User: The target is a nickel-type superoxide dismutase maturation protease from an Acidobacteriota bacterium, possibly just one domain of it: MLIGLGLFRRVRVSGHSMSPLLNDGDEVLVNMKAYVKSAPQMGDLVLSRHPLKRDLHIIKKVERMEPDGRLHLHGINHLESTDSRSFGAVGVRSILGKVVSIVATKTS

The starting design is a 67-residue minibinder: QIEVDFRNRESIIRAARIIAEAIRNARPFGNFGARRLSEEQAELLIEVAEHLSDEEYDAFVEALERQ

A model of the two together, with the target as the first chain:
Amino acid sequence: MLIGLGLFRRVRVSGHSMSPLLNDGDEVLVNMKAYVKSAPQMGDLVLSRHPLKRDLHIIKKVERMEPDGRLHLHGINHLESTDSRSFGAVGVRSILGKVVSIVATKTS
Amino acid sequence: QIEVDFRNRESIIRAARIIAEAIRNARPFGNFGARRLSEEQAELLIEVAEHLSDEEYDAFVEALERQ
Repeated sequence: MLIGLGLFRRVRVSGHSMSPLLNDGDEVLVNMKAYVKSAPQMGDLVLSRHPLKRDLHIIKKVERMEPDGRLHLHGINHLESTDSRSFGAVGVRSILGKVVSIVATKTS
Repeated sequence: QIEVDFRNRESIIRAARIIAEAIRNARPFGNFGARRLSEEQAELLIEVAEHLSDEEYDAFVEALERQ
């Protein structure tokens, strides 16, 4: 039985691949169970494992889906995003959760 | 501010429902239907969700994501 840890997770955005939607230093809330019973959909913002860098997590948009169920993940900042245009489609098992909100943060 | 007694199941479930309604009514963020949350709302949501069973969590998430 899992209690509490990993259900909703605050994740700090690093980098510029999702600018201006999400900027470096923003925090988002990720539903870590979003895809336990449902598949990712086109247009979802997702937290995913990087397919080539074992400990790196990325936030991207699901741009399209392959017939075999793999997903093309794209950042919206074309100049700064390294994503499926470079590393190809990713398997659904790489998807960790769905970004559901941005958290307003105190600056002080 | 929502009063929550984390030793009382009814209080937890009521809080989850109230939070979901508040978030659903919050200002939209971007074009994909997500909501902008205050720091307090995010912290309370995380804490409340940690006390839910899988079934309660599923219902809570469905309420939260309904447009």

What is the site like?

Model: It consists mostly of target strands, covering F8 to R10, the stretch around L29, and K98 to V103, with nearby residues such as L7, L21, K33 and L45. The starting binder cannot be placed on it reliably. Every structure and outcome here is computed, and none is measured.

User: Sort D54E into one of three bins: stronger binder, weaker binder or no change.

Model: No change is predicted. This substitution lengthens an acidic side chain in binder helix 3. The placement is uncertain both before and after, so there are no dependable contacts to compare. The starting design remains the running best.

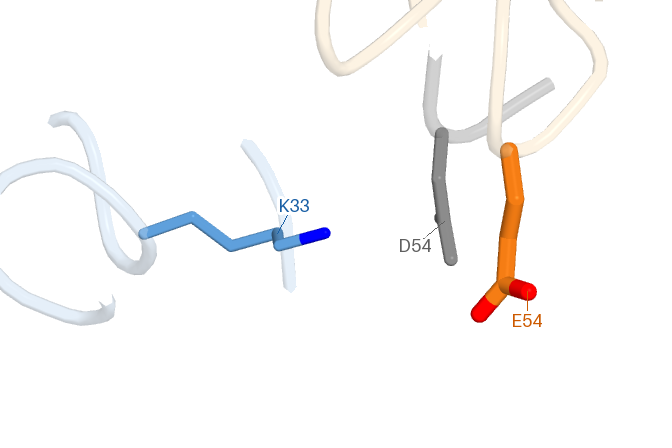
D54E near target K33, with the old side chain gray, the new one orange and target residues blue. Only one of the repeated predictions is pictured each time, with dashes for its possible hydrogen bonds; the text counts only contacts that most of the models share.

User: True or false: A34V/E50R would boost affinity.

Model: False; predicted affinity stays about level. The model now positions the binder, with V34 in its loop resting against target L45, S101 and I102, while R50 in helix 2 finds no lasting partner. The new hydrophobic contact brings no clear gain, and neither substitution is kept.

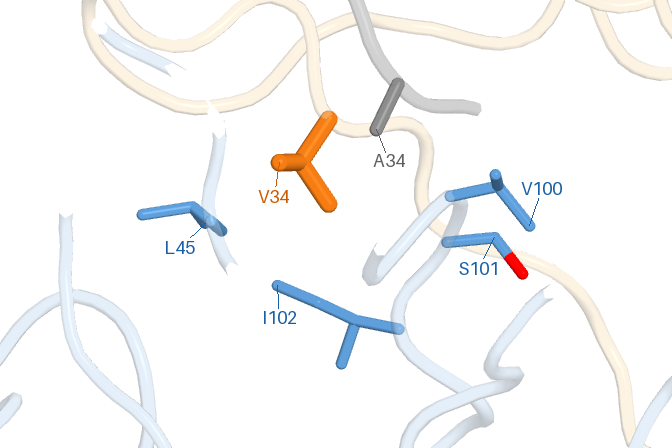
A34V with target L45, V100, S101 and I102.

User: How would binding shift with I19L?

Model: It is predicted to strengthen. L19, in binder helix 1, has no consistent contact with the target, so the interface does not explain the gain. Leucine may suit the helix or the binder's core better than branched isoleucine. I19L becomes the running best.

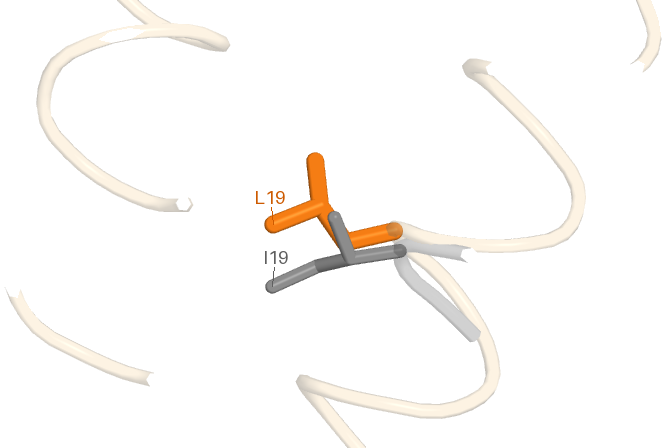
I19L, with no target residue close enough to draw.

User: Is L45V/Y57Q likely to make the binder stickier?

Model: Yes, it is predicted to be stickier. In helix 2, V45 keeps leucine's contacts with target F8 and L29. In helix 3, Y57 lay against target L7, F8 and K33 and hydrogen-bonded to N31; Q57 retains L7 and hydrogen-bonds to K33.

Binder F60 and L64 now reach target F8, and binder V61 reaches L7, though binder E39 leaves target V103. The smaller side chains may let helix 3 settle closer. Both join the running best.

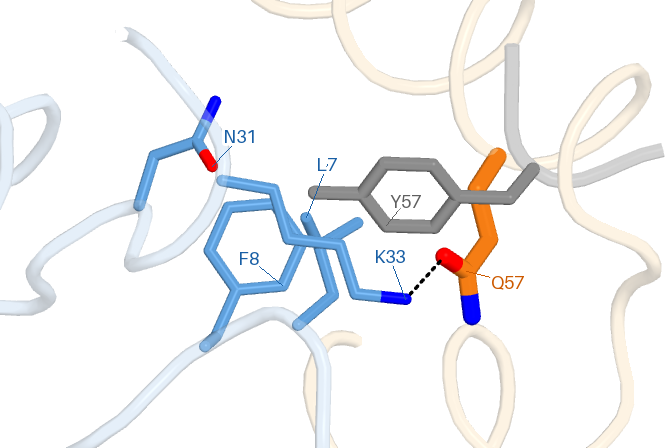
Y57Q with target L7, F8, N31 and K33.

User: Which bin does D58L/E65Q fall into?

Model: No change, by prediction. These helix 3 acids formed salt bridges, D58 with target K37 and E65 with K98, and their neutral replacements only graze those lysines. Binder A34 and R35 gain contacts with target V100. Either these compensate or the exposed bridges contribute little. The running best stands.

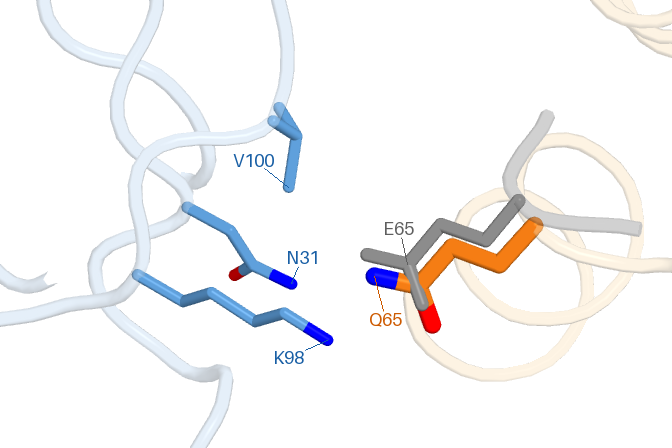
E65Q with target N31, K98 and V100.

User: True or false: V45L/Q57L would raise affinity.

Model: False; predicted affinity drops. Binder L45 touches target F8 but misses L29, and L57 keeps target L7 but cannot hydrogen-bond to K33. Binder R35 and E39 gain contacts with target V100 and V103, yet the pair is dropped. Either substitution could be responsible.

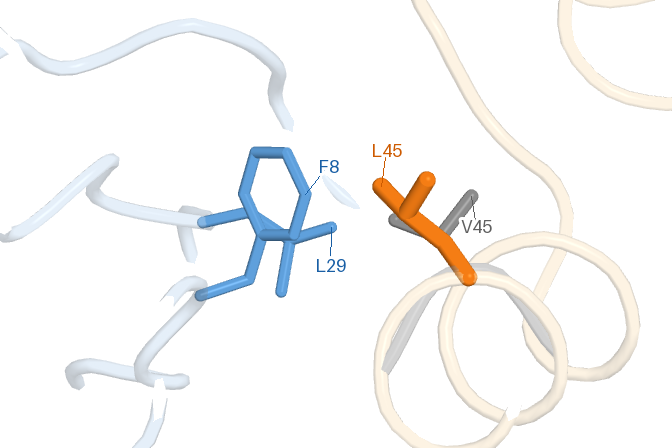
V45L with target F8 and L29.

User: What would R35F/D54T do to binding?

Model: It is expected to weaken. In the binder's loop, F35 keeps arginine's backbone hydrogen bond with target I102, adds one with V100, and leans on V100 and S101. T54 trades a salt bridge with target K33 for a contact with M1. Losing that bridge may outweigh the additions, but the effects cannot be separated. Neither is kept.

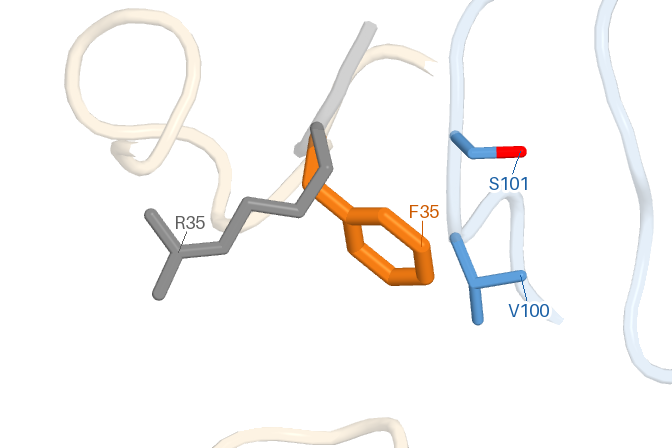
R35F with target V100 and S101.

User: Would R35P/L37R make it stickier?

Model: No, it is predicted to be far less sticky, and its position becomes uncertain. These loop residues paired with the target's backbone, R35 at I102 and L37 at I102 and A104. The leucine side chain also lay against target L29 and S101. Proline lacks a backbone NH, and arginine brings charge to a largely nonpolar spot, so either could disrupt the pairing. The variant is set aside.

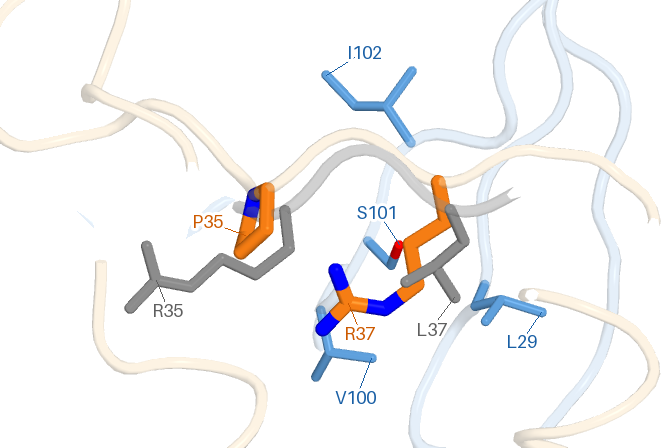
L37R and R35P with target L29, V100, S101 and I102.

User: Stronger, weaker or unchanged for L37V/A42P?

Model: Much weaker in the prediction, with no reliable placement. Valine shortens the side chain that reached target L29 and S101. A42 sat against target V103, and proline there may distort helix 2. The running best stays.

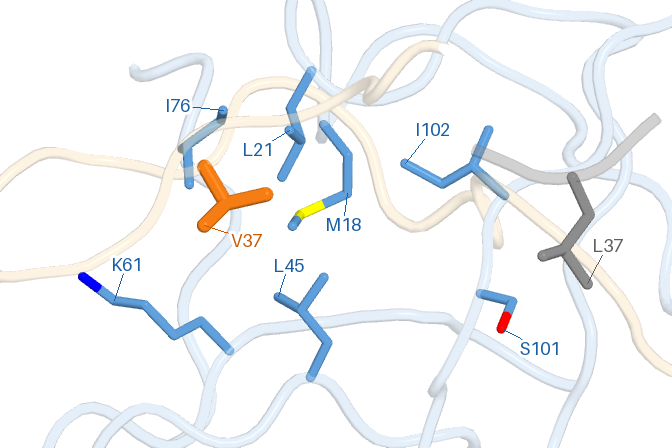
L37V, laid onto the earlier design's pose, with target M18, L21, L45, K61, I76, S101 and I102.

User: True or false: L37S/A49G would improve affinity.

Model: False; predicted affinity falls sharply, and the model cannot settle on a pose. Serine removes leucine's hydrophobic bulk, while glycine removes the helix 2 methyl group that met target L7 and F8. The pair is discarded. Every replacement of binder L37 so far fares badly, suggesting leucine matters, though each comes with a second substitution.

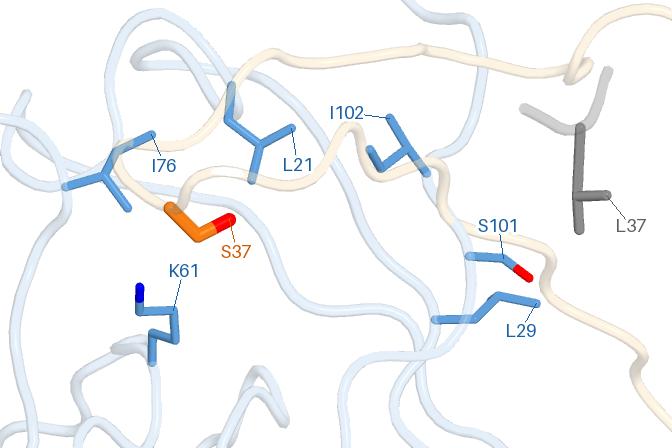
L37S, laid onto the earlier design's pose, with target L21, L29, K61, I76, S101 and I102.

User: How would binding respond to V45K/Q57M?

Model: It is predicted to weaken greatly, leaving the docking unresolved. Lysine puts a charge where valine met target F8 and L29, which is probably costly. Methionine also gives up the amide that hydrogen-bonded to target K33. Neither carries forward.

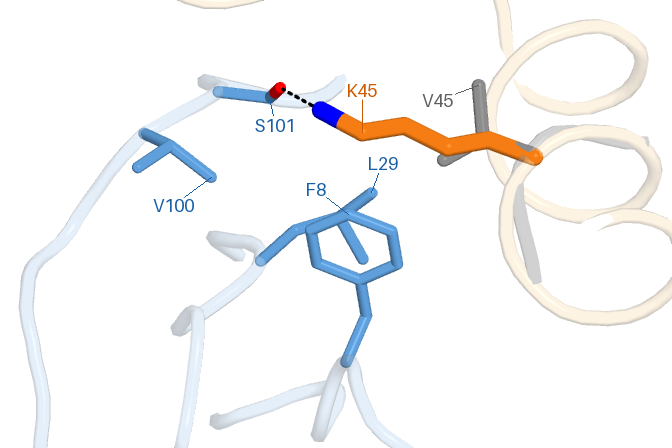
V45K with target F8, L29, V100 and S101.

User: Is A49T/Q57Y likely to be stickier?

Model: No, less sticky is the prediction. T49 keeps target F8 but loses L7. Y57 touches target L7, F8 and K33 and hydrogen-bonds to N31 and the L7 backbone. Binder I46 gains target F8, while binder V61 loses L7. The bulkier residues may crowd their neighbours despite tyrosine's extra contacts. The running best is unchanged.

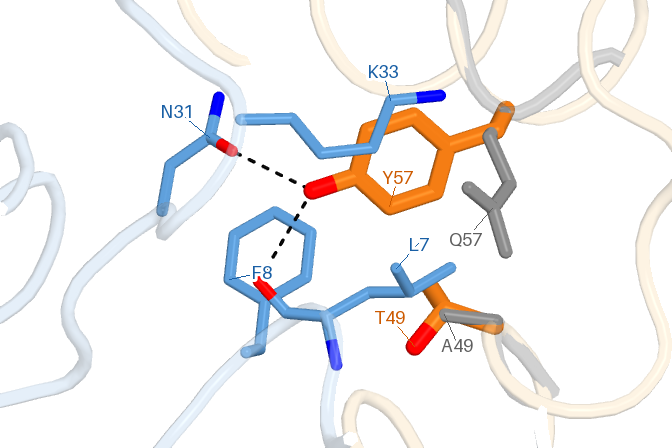
Q57Y and A49T with target L7, F8, N31 and K33.

User: Where would you sort I46Y/E65W?

Model: As a far weaker predicted binder, with no trustworthy pose. I46, in helix 2, rested on target R10 and L29, and E65 paired with K98. The variant with E65Q lost that bridge without a net penalty, so the bulk of one or both aromatic rings seems the likelier problem. Both are dropped.

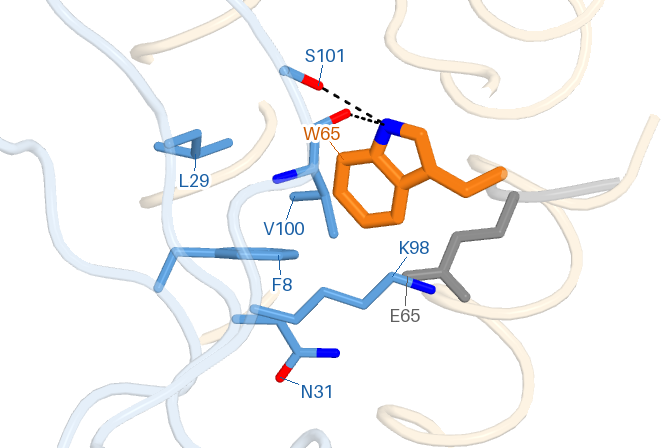
E65W with target F8, L29, N31, K98, V100 and S101.

User: True or false: A34N/E43D would boost affinity.

Model: True; predicted affinity rises greatly. In helix 2, E43 only brushed target R10, whereas the shorter D43 forms a salt bridge with it. In the loop, A34 grazed target V100, and N34 has no stable partner.

The pose also shifts. Binder I23 meets target L29 and V100, and the backbone of binder A26 hydrogen-bonds to S101. Binder F29 leaves target I102, and binder F32 leaves target L21 and L45. The bridge and a reshaped loop could both contribute. This is the new running best.

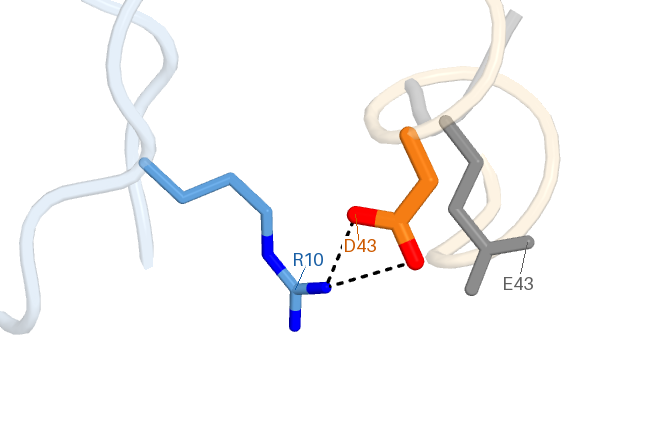
E43D with target R10.

User: How would binding change with I23V/R36L?

Model: It is expected to weaken sharply. In helix 1, the shorter V23 no longer reaches target L29 and V100. In the loop, L36 keeps target I102 and A104 but loses V103 and arginine's salt bridge with D26. Binder A26 and P28 lose contacts too, while F29 and F32 regain their earlier ones, suggesting a slip toward the previous arrangement. Neither substitution is kept.

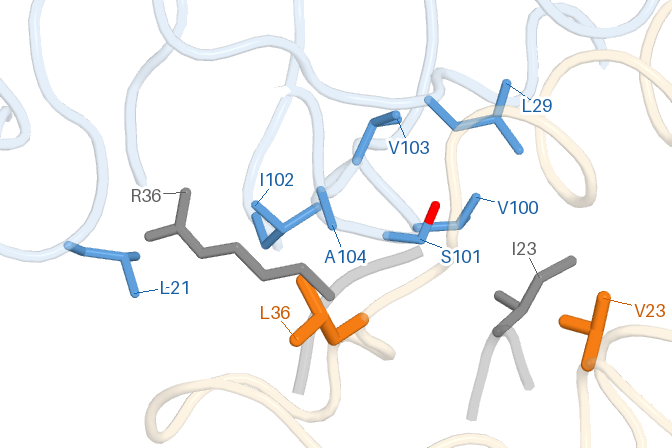
R36L and I23V with target L21, L29, V100, S101, I102, V103 and A104.

User: Would A42V/I46V make the binder stickier?

Model: No, it is modelled as much less sticky. V42 retains alanine's contacts with target R10 and V103, but V46 loses isoleucine's hold on F8, R9, R10 and L29. Binder A26, F29 and E39 also lose contacts, although D58 gains a bridge to target K37. Valine may be too short at 46, too bulky at 42, or both. The running best holds.

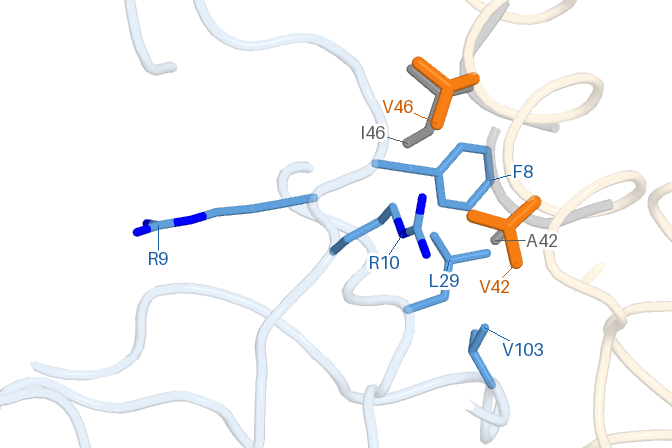
A42V and I46V with target F8, R9, R10, L29 and V103.

User: Which bin suits V45I/D54E?

Model: Weaker binder, by a large predicted margin. I45 still meets target F8 and L29, and E54 skims K33 where D54 had no regular partner. The pose moves, however. Binder R35 gains hydrogen bonds to target S101 and I102, and binder E65 to N31, but binder I23 leaves L29 and V100, and A26 loses its bond to S101. The pair is not retained.

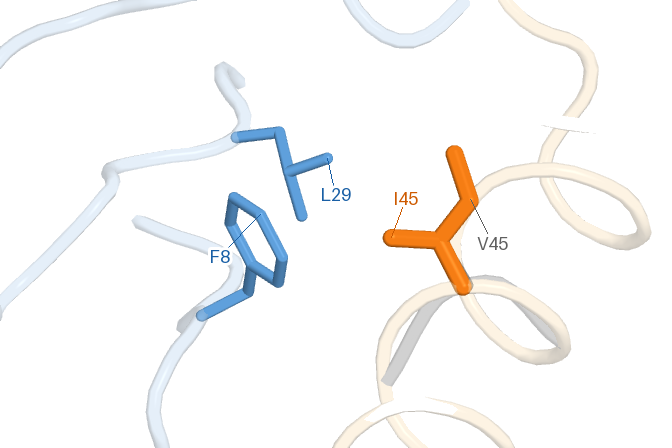
V45I, from the V45I/D54E variant, with target F8 and L29.

User: True or false: V45I alone would increase affinity.

Model: False; predicted affinity again drops steeply, so D54E is not needed for the loss. Target F8 and L29 remain in contact, and binder helix 3 gains polar links to target K33 and K37. But binder A26 loses its backbone bond with target I102, and binder R36 loses D26 and V103. One extra carbon seems enough to disturb the fit elsewhere. V45 stays.

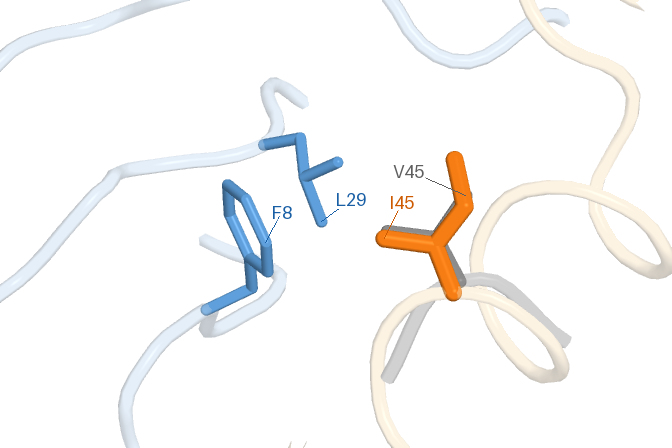
V45I with target F8 and L29.

User: How would binding shift if the binder took on A26G?

Model: It is predicted to weaken greatly. A26, in helix 1, used its backbone to hydrogen-bond with target S101 and I102, and G26 holds neither. Binder I23 and P28 lose their contacts, while F29 and F32 return to their older ones. Glycine has the same bonding groups, so its flexibility probably loosens the shape that presents them. It is not kept.

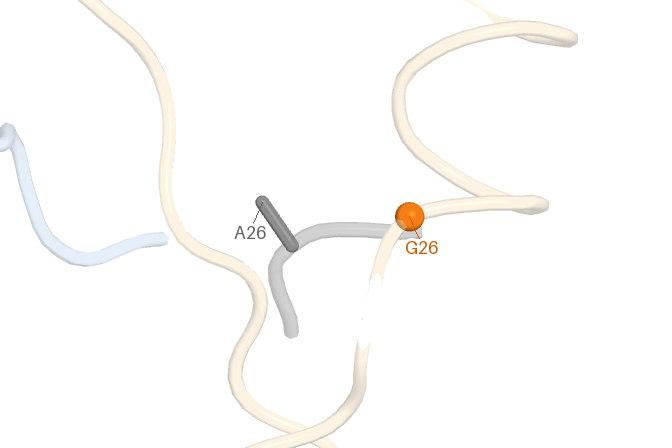
A26G, with the old binder laid onto the new pose and no target residue close enough to draw.

User: Which design comes out best overall?

Model: The one carrying I19L/A34N/E43D/L45V/Y57Q. It is predicted to bind far better than the start, with a confidently modelled interface: QIEVDFRNRESIIRAARILAEAIRNARPFGNFGNRRLSEEQADLVIEVAEHLSDEEQDAFVEALERQ

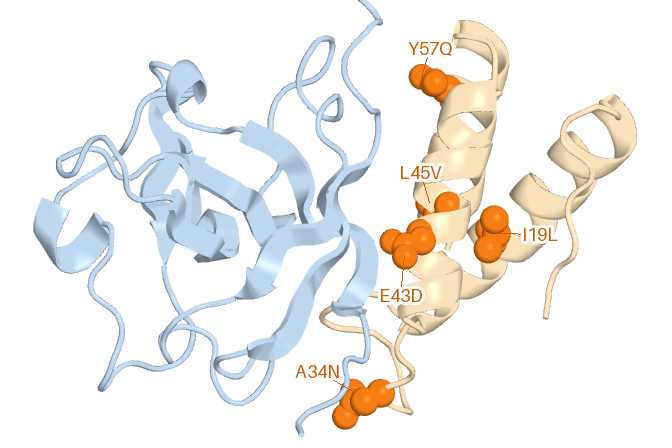
The final complex, with the target pale blue, the binder pale orange and side chains that differ from the start as orange spheres.

User: What does this target want from a binder?

Model: The predictions favor closely fitted hydrophobic side chains over target L7, F8 and L29: valine at binder 45, isoleucine at 46 and alanine at 49. Binder Q57, F60, V61 and L64 complete that surface, and I23 covers target L29 and V100.

They also favor backbone pairing along target S101 to A104, supplied by binder A26 and L37, with A42 against target V103 and binder P28 and F29 against target L45. The preferred charges include binder E39 and D43 at target R10, and binder R36 at target D26. The bridges from binder 58 and 65 appear more dispensable.

The clearest things to avoid are isoleucine at 45 and glycine at 26, each tested alone. Paired substitutions also argue against replacing L37, placing charge or leucine at 45, resizing 46 or 49, shortening 23, and introducing proline at 35 or 42. In these predictions, an added contact is worth little if the rest of the interface loses its fit.